Ranking antibody variants against a lactose/cellobiose-specific IIA subunit

The target is the lactose/cellobiose-specific IIA subunit of a PTS system from Coriobacteriales.

Target sequence: MDDMNKIEMACFEIIANVGSARSCFIEAIDLAGEGKIEEAEARVAEGEQFFLTGHAKHGEMIAQEAGGEHIDPSIILIHAEDQLMSAETFKILAGKFIDLAKKNA

Starting antibody Fv, with each chain numbered sequentially: VH: EVQLVQSGAEVKKPGSSVKVSCKASGYSSVLYAGSWVRQAPGQGLEWMGVIIAYFGITNYAQKFQGRVTITADESTSTAYMELSSLRSEDTAVYYCARQDFDPGVRGVYWGQGTLVTVSS VL: NFMLTQPHSVSESPGKTVTISCTRSSGSIGGGGVQWYQQRPGSAPTTVIYETYQRPSGVPDRFSGSIDSSSNSASLTISGLKTEDEADYYCQSIDISSLVEVFGGGTKLTVL

Computed backbone of the complex, before any changes:
Amino acid sequence: MDDMNKIEMACFEIIANVGSARSCFIEAIDLAGEGKIEEAEARVAEGEQFFLTGHAKHGEMIAQEAGGEHIDPSIILIHAEDQLMSAETFKILAGKFIDLAKKNA
Amino acid sequence: EVQLVQSGAEVKKPGSSVKVSCKASGYSSVLYAGSWVRQAPGQGLEWMGVIIAYFGITNYAQKFQGRVTITADESTSTAYMELSSLRSEDTAVYYCARQDFDPGVRGVYWGQGTLVTVSS
Amino acid sequence: NFMLTQPHSVSESPGKTVTISCTRSSGSIGGGGVQWYQQRPGSAPTTVIYETYQRPSGVPDRFSGSIDSSSNSASLTISGLKTEDEADYYCQSIDISSLVEVFGGGTKLTVL
């Protein structure tokens, strides 16, 4: 696999894994809205595992550039970054909705 | 919404090749995996291979390695699966499936299927 | 390099709830998401769950997906069972890093 294919696969891996994480966090928000707090918390924990997988792949790319191997920006790299931020945003929101559900319980 | 339309049914002789097309409509996306899956009569779904369409990165199930080629033409939004050295055991319905990863269209979409009959 | 195992068949009465399991033999379930497909006789598959929990537009909320990490399995749950739900159901997962897709053997759901 040439250097471009490796970067493209890494971006794809990030996008796919954080997509699973995002799905978990969205589900946690729904569960919190239904008052199912323990299930919502379990869903966040599951989402964190998928998020860590995608984040670890992103960290490998950051370490590569810090080690002097320049990575050219591309549309798919930018998209992988925005998907990471999207998943992290939903994680934060899931936590806040769970806190709200606990207070209204 | 992504719609996948496949080419029509084919009747083939043993030893020949078949090339099935799968045209996507409704939008264009760089972030998708195009998969090919077949189903023999009375059997379950069998994965054949996948392409990350924009980049042409492929992988094939070991059973079909050397006989299957999956390609994509971005200009026409069409993916292709070619299966060579056909045998009677290759008689099946062939499906394309597309997993999109872009917001707004995330999901898995299926073509209608293409019956390929291999008979002497 | 892993397998997804589903029960061969399940049955339940209209209005009740059924759960179809999908157990992964090695590696963590749902690493690339778990998809669930419905296939009625003579028809192409359609997606009822993608990315483990998400329903496509038009799929009723009585369809839901879940994961149980301790048994390394995913489940499709159909509540308020209708006779039109009678179909074959397949789970599928993708190993993104190797680009390998694995399908479960399928489960025939009978609604009696």

Every structure and every effect on binding here comes from a computer prediction, not a measurement.

Step 1 combines light Gly30Ser with light Ile96Tyr, and it ranks lower than the starting design, which is the parent, or best design so far. In the parent, light Ile96 in CDR-L3 packs against target Phe12, Glu13 and Ala16, while light Gly30 in CDR-L1 only grazes target Phe50. The variant has no reliable pose. Tyrosine may be too bulky for the isoleucine's place, but either mutation could be responsible.

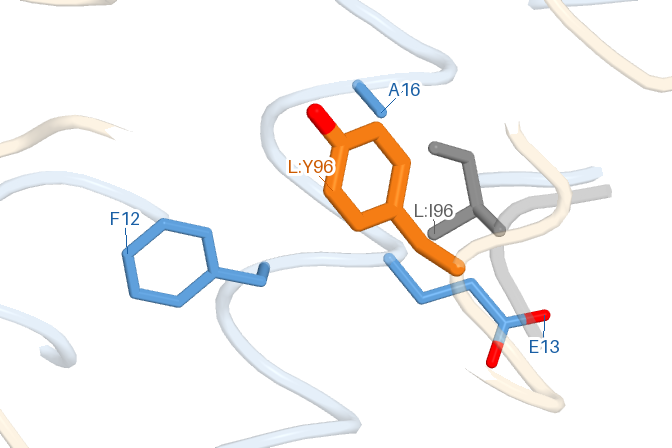
Light Ile96Tyr beside target Phe12, Glu13 and Ala16, with the old side chain in gray, the new one in orange and target residues in blue. Dashes in these pictures mark polar contacts in a single prediction; the text goes by what most predictions agree on, which may be fewer bonds.

Step 2 pairs light Gly30Asn with light Gly31Pro and is predicted to weaken binding. Both glycines lightly brush target Phe50, and their replacements cannot be placed with confidence. Glycine allows backbone shapes that most residues resist, proline above all, so the cost may lie in the shape of CDR-L1.

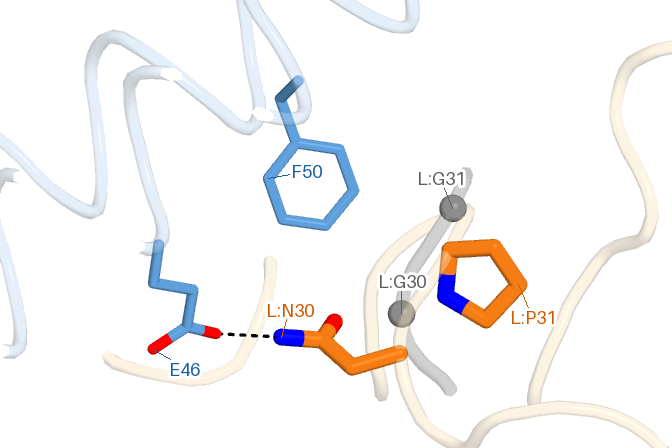
Light Gly30Asn and Gly31Pro near target Glu46 and Phe50.

In step 3, heavy Ala33Val and light Ser97Ile together are predicted to be harmful. Heavy Ala33 in CDR-H1 has no lasting contact with the target, and light Ser97 in CDR-L3 just reaches target Met9 and Glu13. Both mutations add branched, nonpolar bulk. With no dependable pose for the variant, these faint contacts do not explain the result.

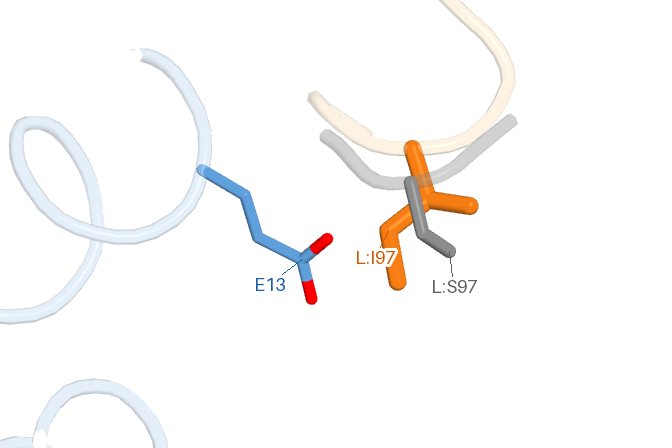
Light Ser97Ile next to target Glu13.

Step 4 makes a single mutation, heavy Leu31Lys, which is predicted to diminish binding. This CDR-H1 leucine rests against target Ile15 and Ile76. Where the lysine settles is uncertain, but a charged group is probably a poor match for two nonpolar side chains, which offer nothing in return for the water it must shed.

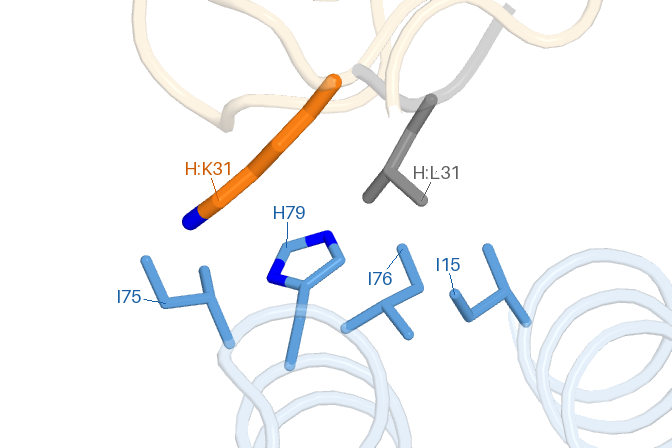
Heavy Leu31Lys among target Ile15, Ile75, Ile76 and His79.

Step 5 joins heavy Leu31Lys to light Tyr53Ser and ranks far lower than the parent. Light Tyr53 in CDR-L2 lies against target Ser23, Cys24, Glu27 and Arg43 and hydrogen bonds to target Glu46. The variant's pose is unresolved, but the drop exceeds that of the lysine alone, suggesting that the serine adds its own cost. Serine keeps a hydroxyl but lacks the ring's reach and packing surface.

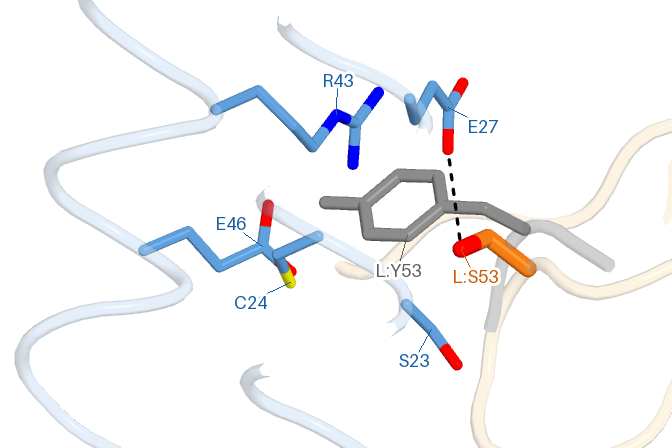
Light Tyr53Ser with target Ser23, Cys24, Glu27, Arg43 and Glu46.

Step 6, heavy Phe55Tyr with light Ile96Asp, is predicted to be severely damaging. In the parent, heavy Phe55 in CDR-H2 packs against target Glu8 and Ile76, and light Ile96 covers target Phe12, Glu13 and Ala16. No trustworthy pose emerges. Aspartate would replace nonpolar packing with a negative charge near target Glu13, a plausible penalty, although the added hydroxyl at heavy position 55 could also contribute.

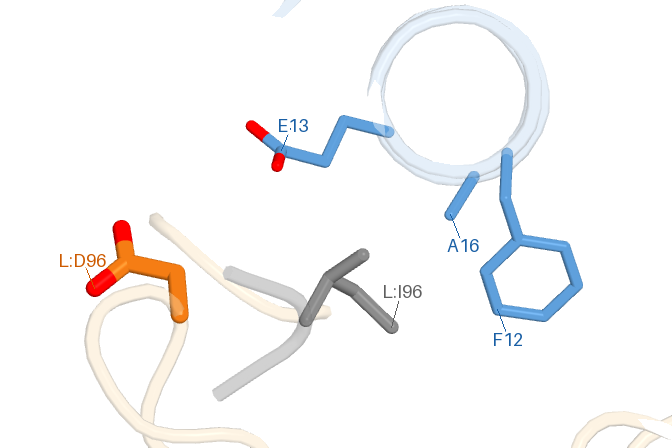
Light Ile96Asp, overlaid on the parent's pose, with target Phe12, Glu13 and Ala16.

Step 7 brings in heavy Asp102Ser and light Gly31Arg, and it is predicted to weaken binding greatly. Heavy Asp102 in CDR-H3 only skims target His79, as light Gly31 does target Phe50. The pair makes the antibody more positive and puts a long side chain into a run of glycines. The new contacts are uncertain, and this step alone cannot divide the blame.

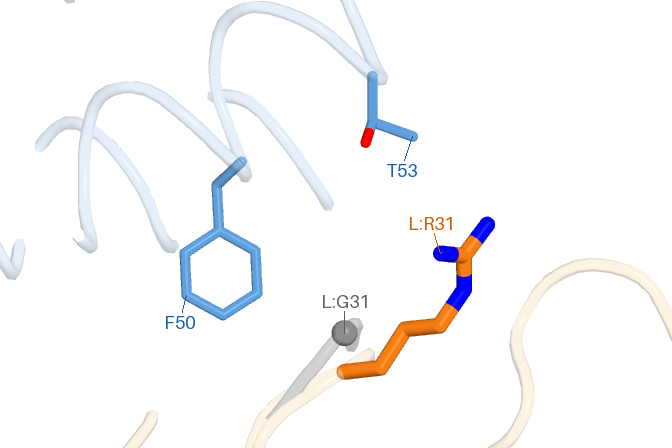
Light Gly31Arg near target Phe50 and Thr53.

In step 8, heavy Ile52Tyr ranks lower than the parent. The CDR-H2 isoleucine sits against target Phe12, which heavy Phe101 and light Ile96 also contact. Tyrosine could in principle stack with that ring, but the prediction finds no convincing arrangement. The shared space may suit a more compact side chain.

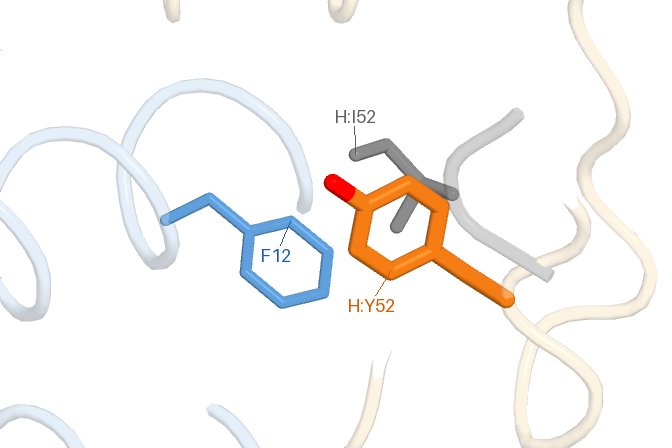
Heavy Ile52Tyr beside target Phe12.

Step 9 combines light Gly31Ser with light Ile96Tyr and is predicted to be damaging. It alters both the glancing contact with target Phe50 and the packing on target Phe12, Glu13 and Ala16, and it yields no reliable pose. Tyrosine at light position 96 has now ranked lower with two different partners. That casts suspicion on it, though each partner also removes a CDR-L1 glycine.

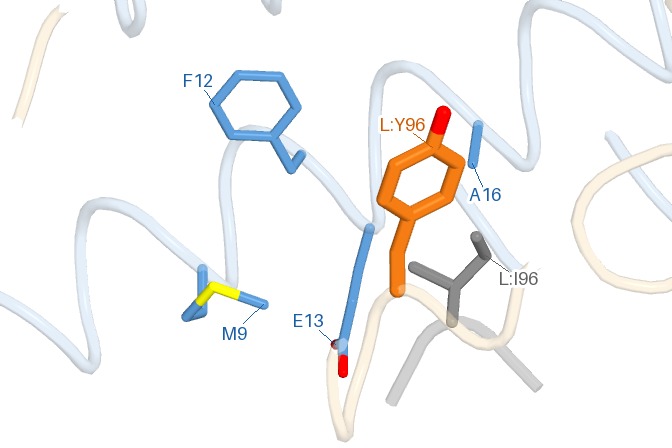
Light Ile96Tyr with target Met9, Phe12, Glu13 and Ala16.

Step 10 tries light Tyr53Asp, which is predicted to diminish binding sharply. The mutation removes the ring that lies across target Ser23, Cys24, Glu27 and Arg43, along with the hydroxyl that bonds to target Glu46. The aspartate's placement is unclear. As with serine, a short side chain probably cannot span this patch, and the nearby target glutamates may also repel it.

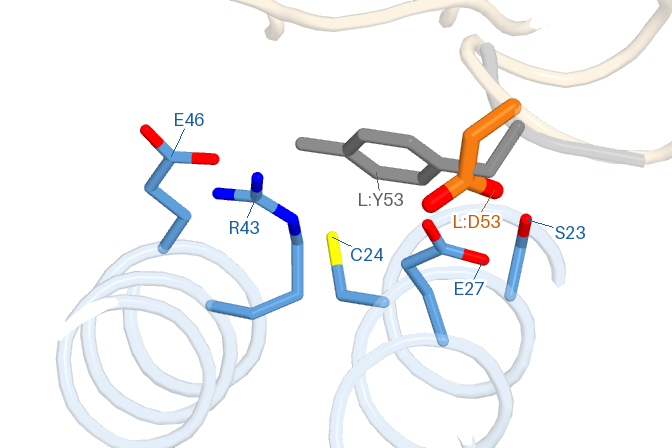
Light Tyr53Asp, overlaid on the parent's pose, with target Ser23, Cys24, Glu27, Arg43 and Glu46.

Step 11 takes heavy Asp102Ser alone, and it is predicted to be harmful. The aspartate's marginal contact with target His79 does not explain this, and the serine cannot be located reliably. The loss is smaller than in step 7, which suggests that light Gly31Arg adds to the damage there.

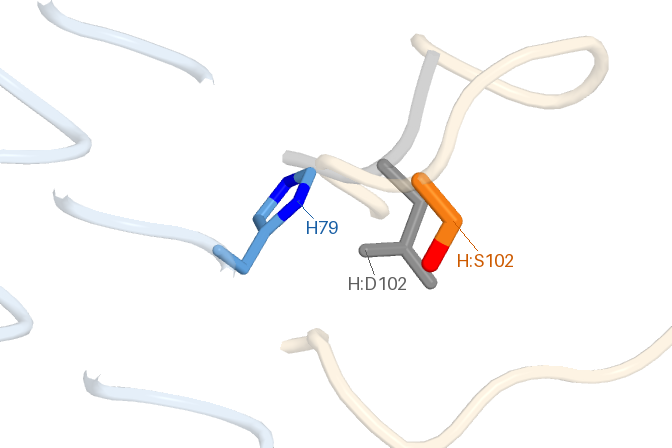
Heavy Asp102Ser next to target His79.

In step 12, heavy Leu31Arg with light Gly30Tyr ranks far lower. The leucine packed on target Ile15 and Ile76 again gives way to a positive side chain, while the glycine near target Phe50 becomes a large ring. The result fits a preference for a nonpolar residue at heavy position 31, but the pose is uncertain and neither mutation is isolated.

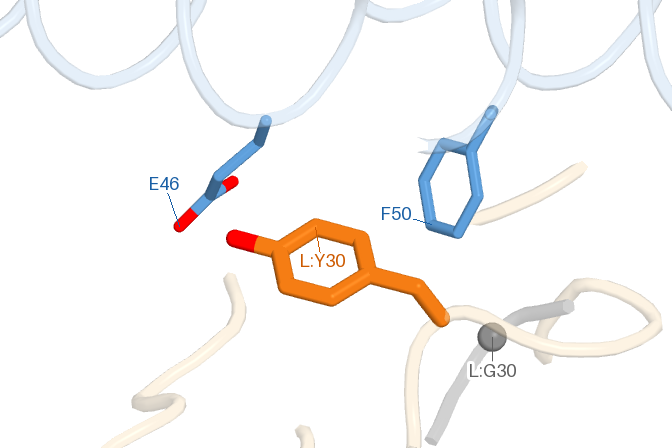
Light Gly30Tyr, overlaid on the parent's pose, near target Glu46 and Phe50.

Step 13 pairs heavy Pro103Trp with light Gly32Asn and is predicted to strengthen binding greatly. The CDR-H3 proline only brushes target His79 and Gln83, whereas the tryptophan packs against target Arg22. Light position 32 trades a faint contact with target Ser20 for an equally faint one with target Phe50.

Elsewhere, heavy Leu31 gains packing on target Phe12, and heavy Ile52 on target Met9. Heavy Arg106 no longer sits close to the like charge of target Arg22, and it hydrogen bonds to the backbone of target Ala16. Heavy Phe101 loses its contact with target Ile15, and a backbone hydrogen bond between light Glu51 and target Ser23 disappears. Tryptophan's broad ring suits an arginine neighbor, and less repulsion may help too, but the credit belongs to the pair. Both mutations pass into the new parent.

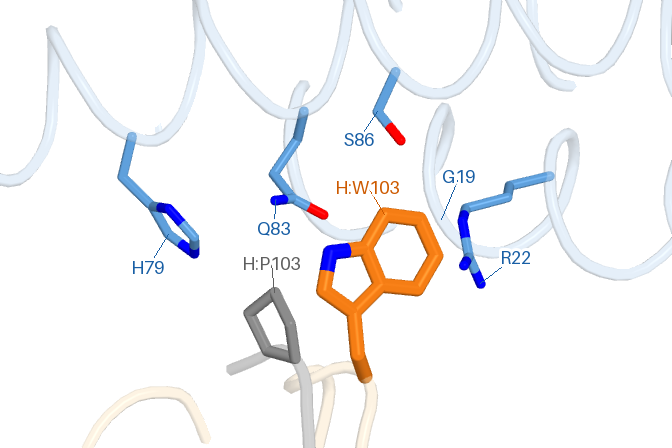
Heavy Pro103Trp among target Gly19, Arg22, His79, Gln83 and Ser86.

Step 14 makes light Tyr53His, which is predicted to be advantageous. In this parent, the tyrosine packs against target Cys24, Arg43 and Glu46. Histidine gives up the cysteine but both packs against and hydrogen bonds to the arginine and glutamate. Unlike serine and aspartate, it keeps a flat ring, and its nitrogens can donate and accept hydrogen bonds, which may suit these oppositely charged neighbors.

Light Ser28 also gains a hydrogen bond to target Gln49, while light Ile67 and Ile96 pick up packing on target Glu46 and Ala16, respectively. The recent contacts of heavy Ile52 with target Met9 and heavy Arg106 with target Ala16 drop out, as does the packing of light Gln54 on target Ser23. The histidine is carried forward.

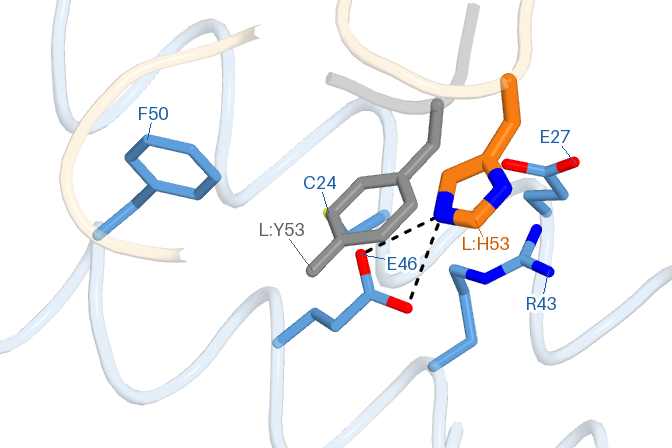
Light Tyr53His with target Cys24, Glu27, Arg43, Glu46 and Phe50.

Step 15 applies light Gly31Ser and light Ile96Tyr to the updated parent, and it ranks far lower. Like the glycine, the serine only grazes target Gln49 and Phe50, adding a faint touch on target Asn17. The tyrosine keeps the isoleucine's packing on target Phe12 and Ala16 but loses target Glu13. Farther off, heavy Trp103 loses packing it has on target Gln83 in this parent, and light Glu51 loses a hydrogen bond to target Ser20. The added bulk may shift how the antibody sits, and neither mutation is kept.

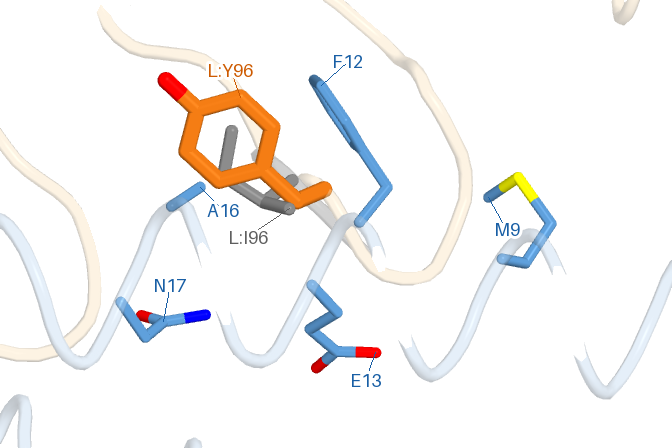
Light Ile96Tyr beside target Met9, Phe12, Glu13, Ala16 and Asn17.

Step 16 combines heavy Val30Phe with light Gly33Pro and is predicted to boost binding. The CDR-H1 valine makes no steady contact, whereas phenylalanine reaches target Ile76 and His79. In CDR-L1, proline packs against target Phe50, which the glycine only skims. Light Leu99 gains contact with target Phe12, and heavy Leu31 gives up target Ile76. Both mutations add nonpolar packing where their predecessors offered little, so either or both may help. Both are kept.

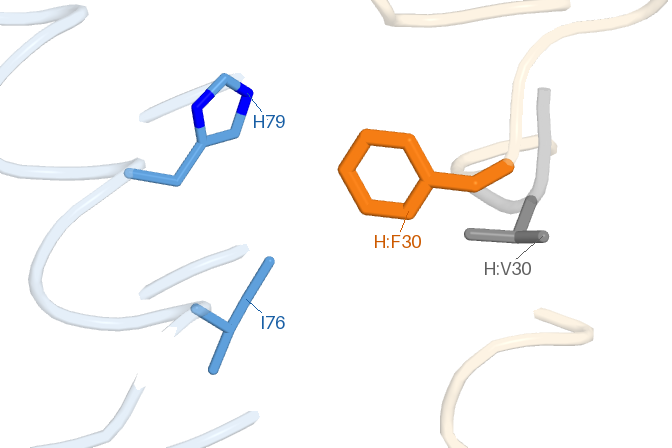
Heavy Val30Phe next to target Ile76 and His79.

The best design overall carries heavy Val30Phe and Pro103Trp with light Gly32Asn, Gly33Pro and Tyr53His. It ranks far higher than the start, and its interface is predicted with confidence.

Final sequence: VH: EVQLVQSGAEVKKPGSSVKVSCKASGYSSFLYAGSWVRQAPGQGLEWMGVIIAYFGITNYAQKFQGRVTITADESTSTAYMELSSLRSEDTAVYYCARQDFDWGVRGVYWGQGTLVTVSS VL: NFMLTQPHSVSESPGKTVTISCTRSSGSIGGNPVQWYQQRPGSAPTTVIYETHQRPSGVPDRFSGSIDSSSNSASLTISGLKTEDEADYYCQSIDISSLVEVFGGGTKLTVL

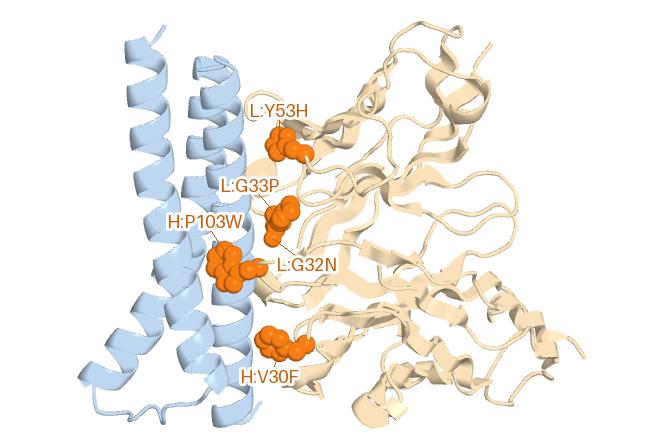
The whole final complex, with the target in pale blue, the antibody in pale orange and side chains that differ from the start as orange spheres.

The predictions favor nonpolar cover for the target helix bearing Met9, Phe12, Ile15 and Ala16, supplied by heavy Leu31, Ile52 and Phe101 and light Ile96 and Leu99. Aromatic rings at heavy positions 30, 54 and 55 gather around target Ile76. Heavy Trp103 meets target Arg22 and light Pro33 meets target Phe50, although these, like heavy Phe30, are tested only with a partner mutation.

On the polar side, the predictions favor a ring that can hydrogen bond at light position 53, with histidine the best of those tried against target Arg43 and Glu46. Light Ser28, Glu51 and Gln54 bond to target Gln49, Ser20 and Glu27, respectively, and heavy Arg106 bonds to the target backbone at Ile15 and Ala16.

The predictions disfavor a positive charge at heavy position 31, tyrosine at heavy 52, serine in place of heavy Asp102 and short side chains at light 53. On the evidence of paired mutations, they also favor leaving light Gly30, Gly31 and Ile96 as they are.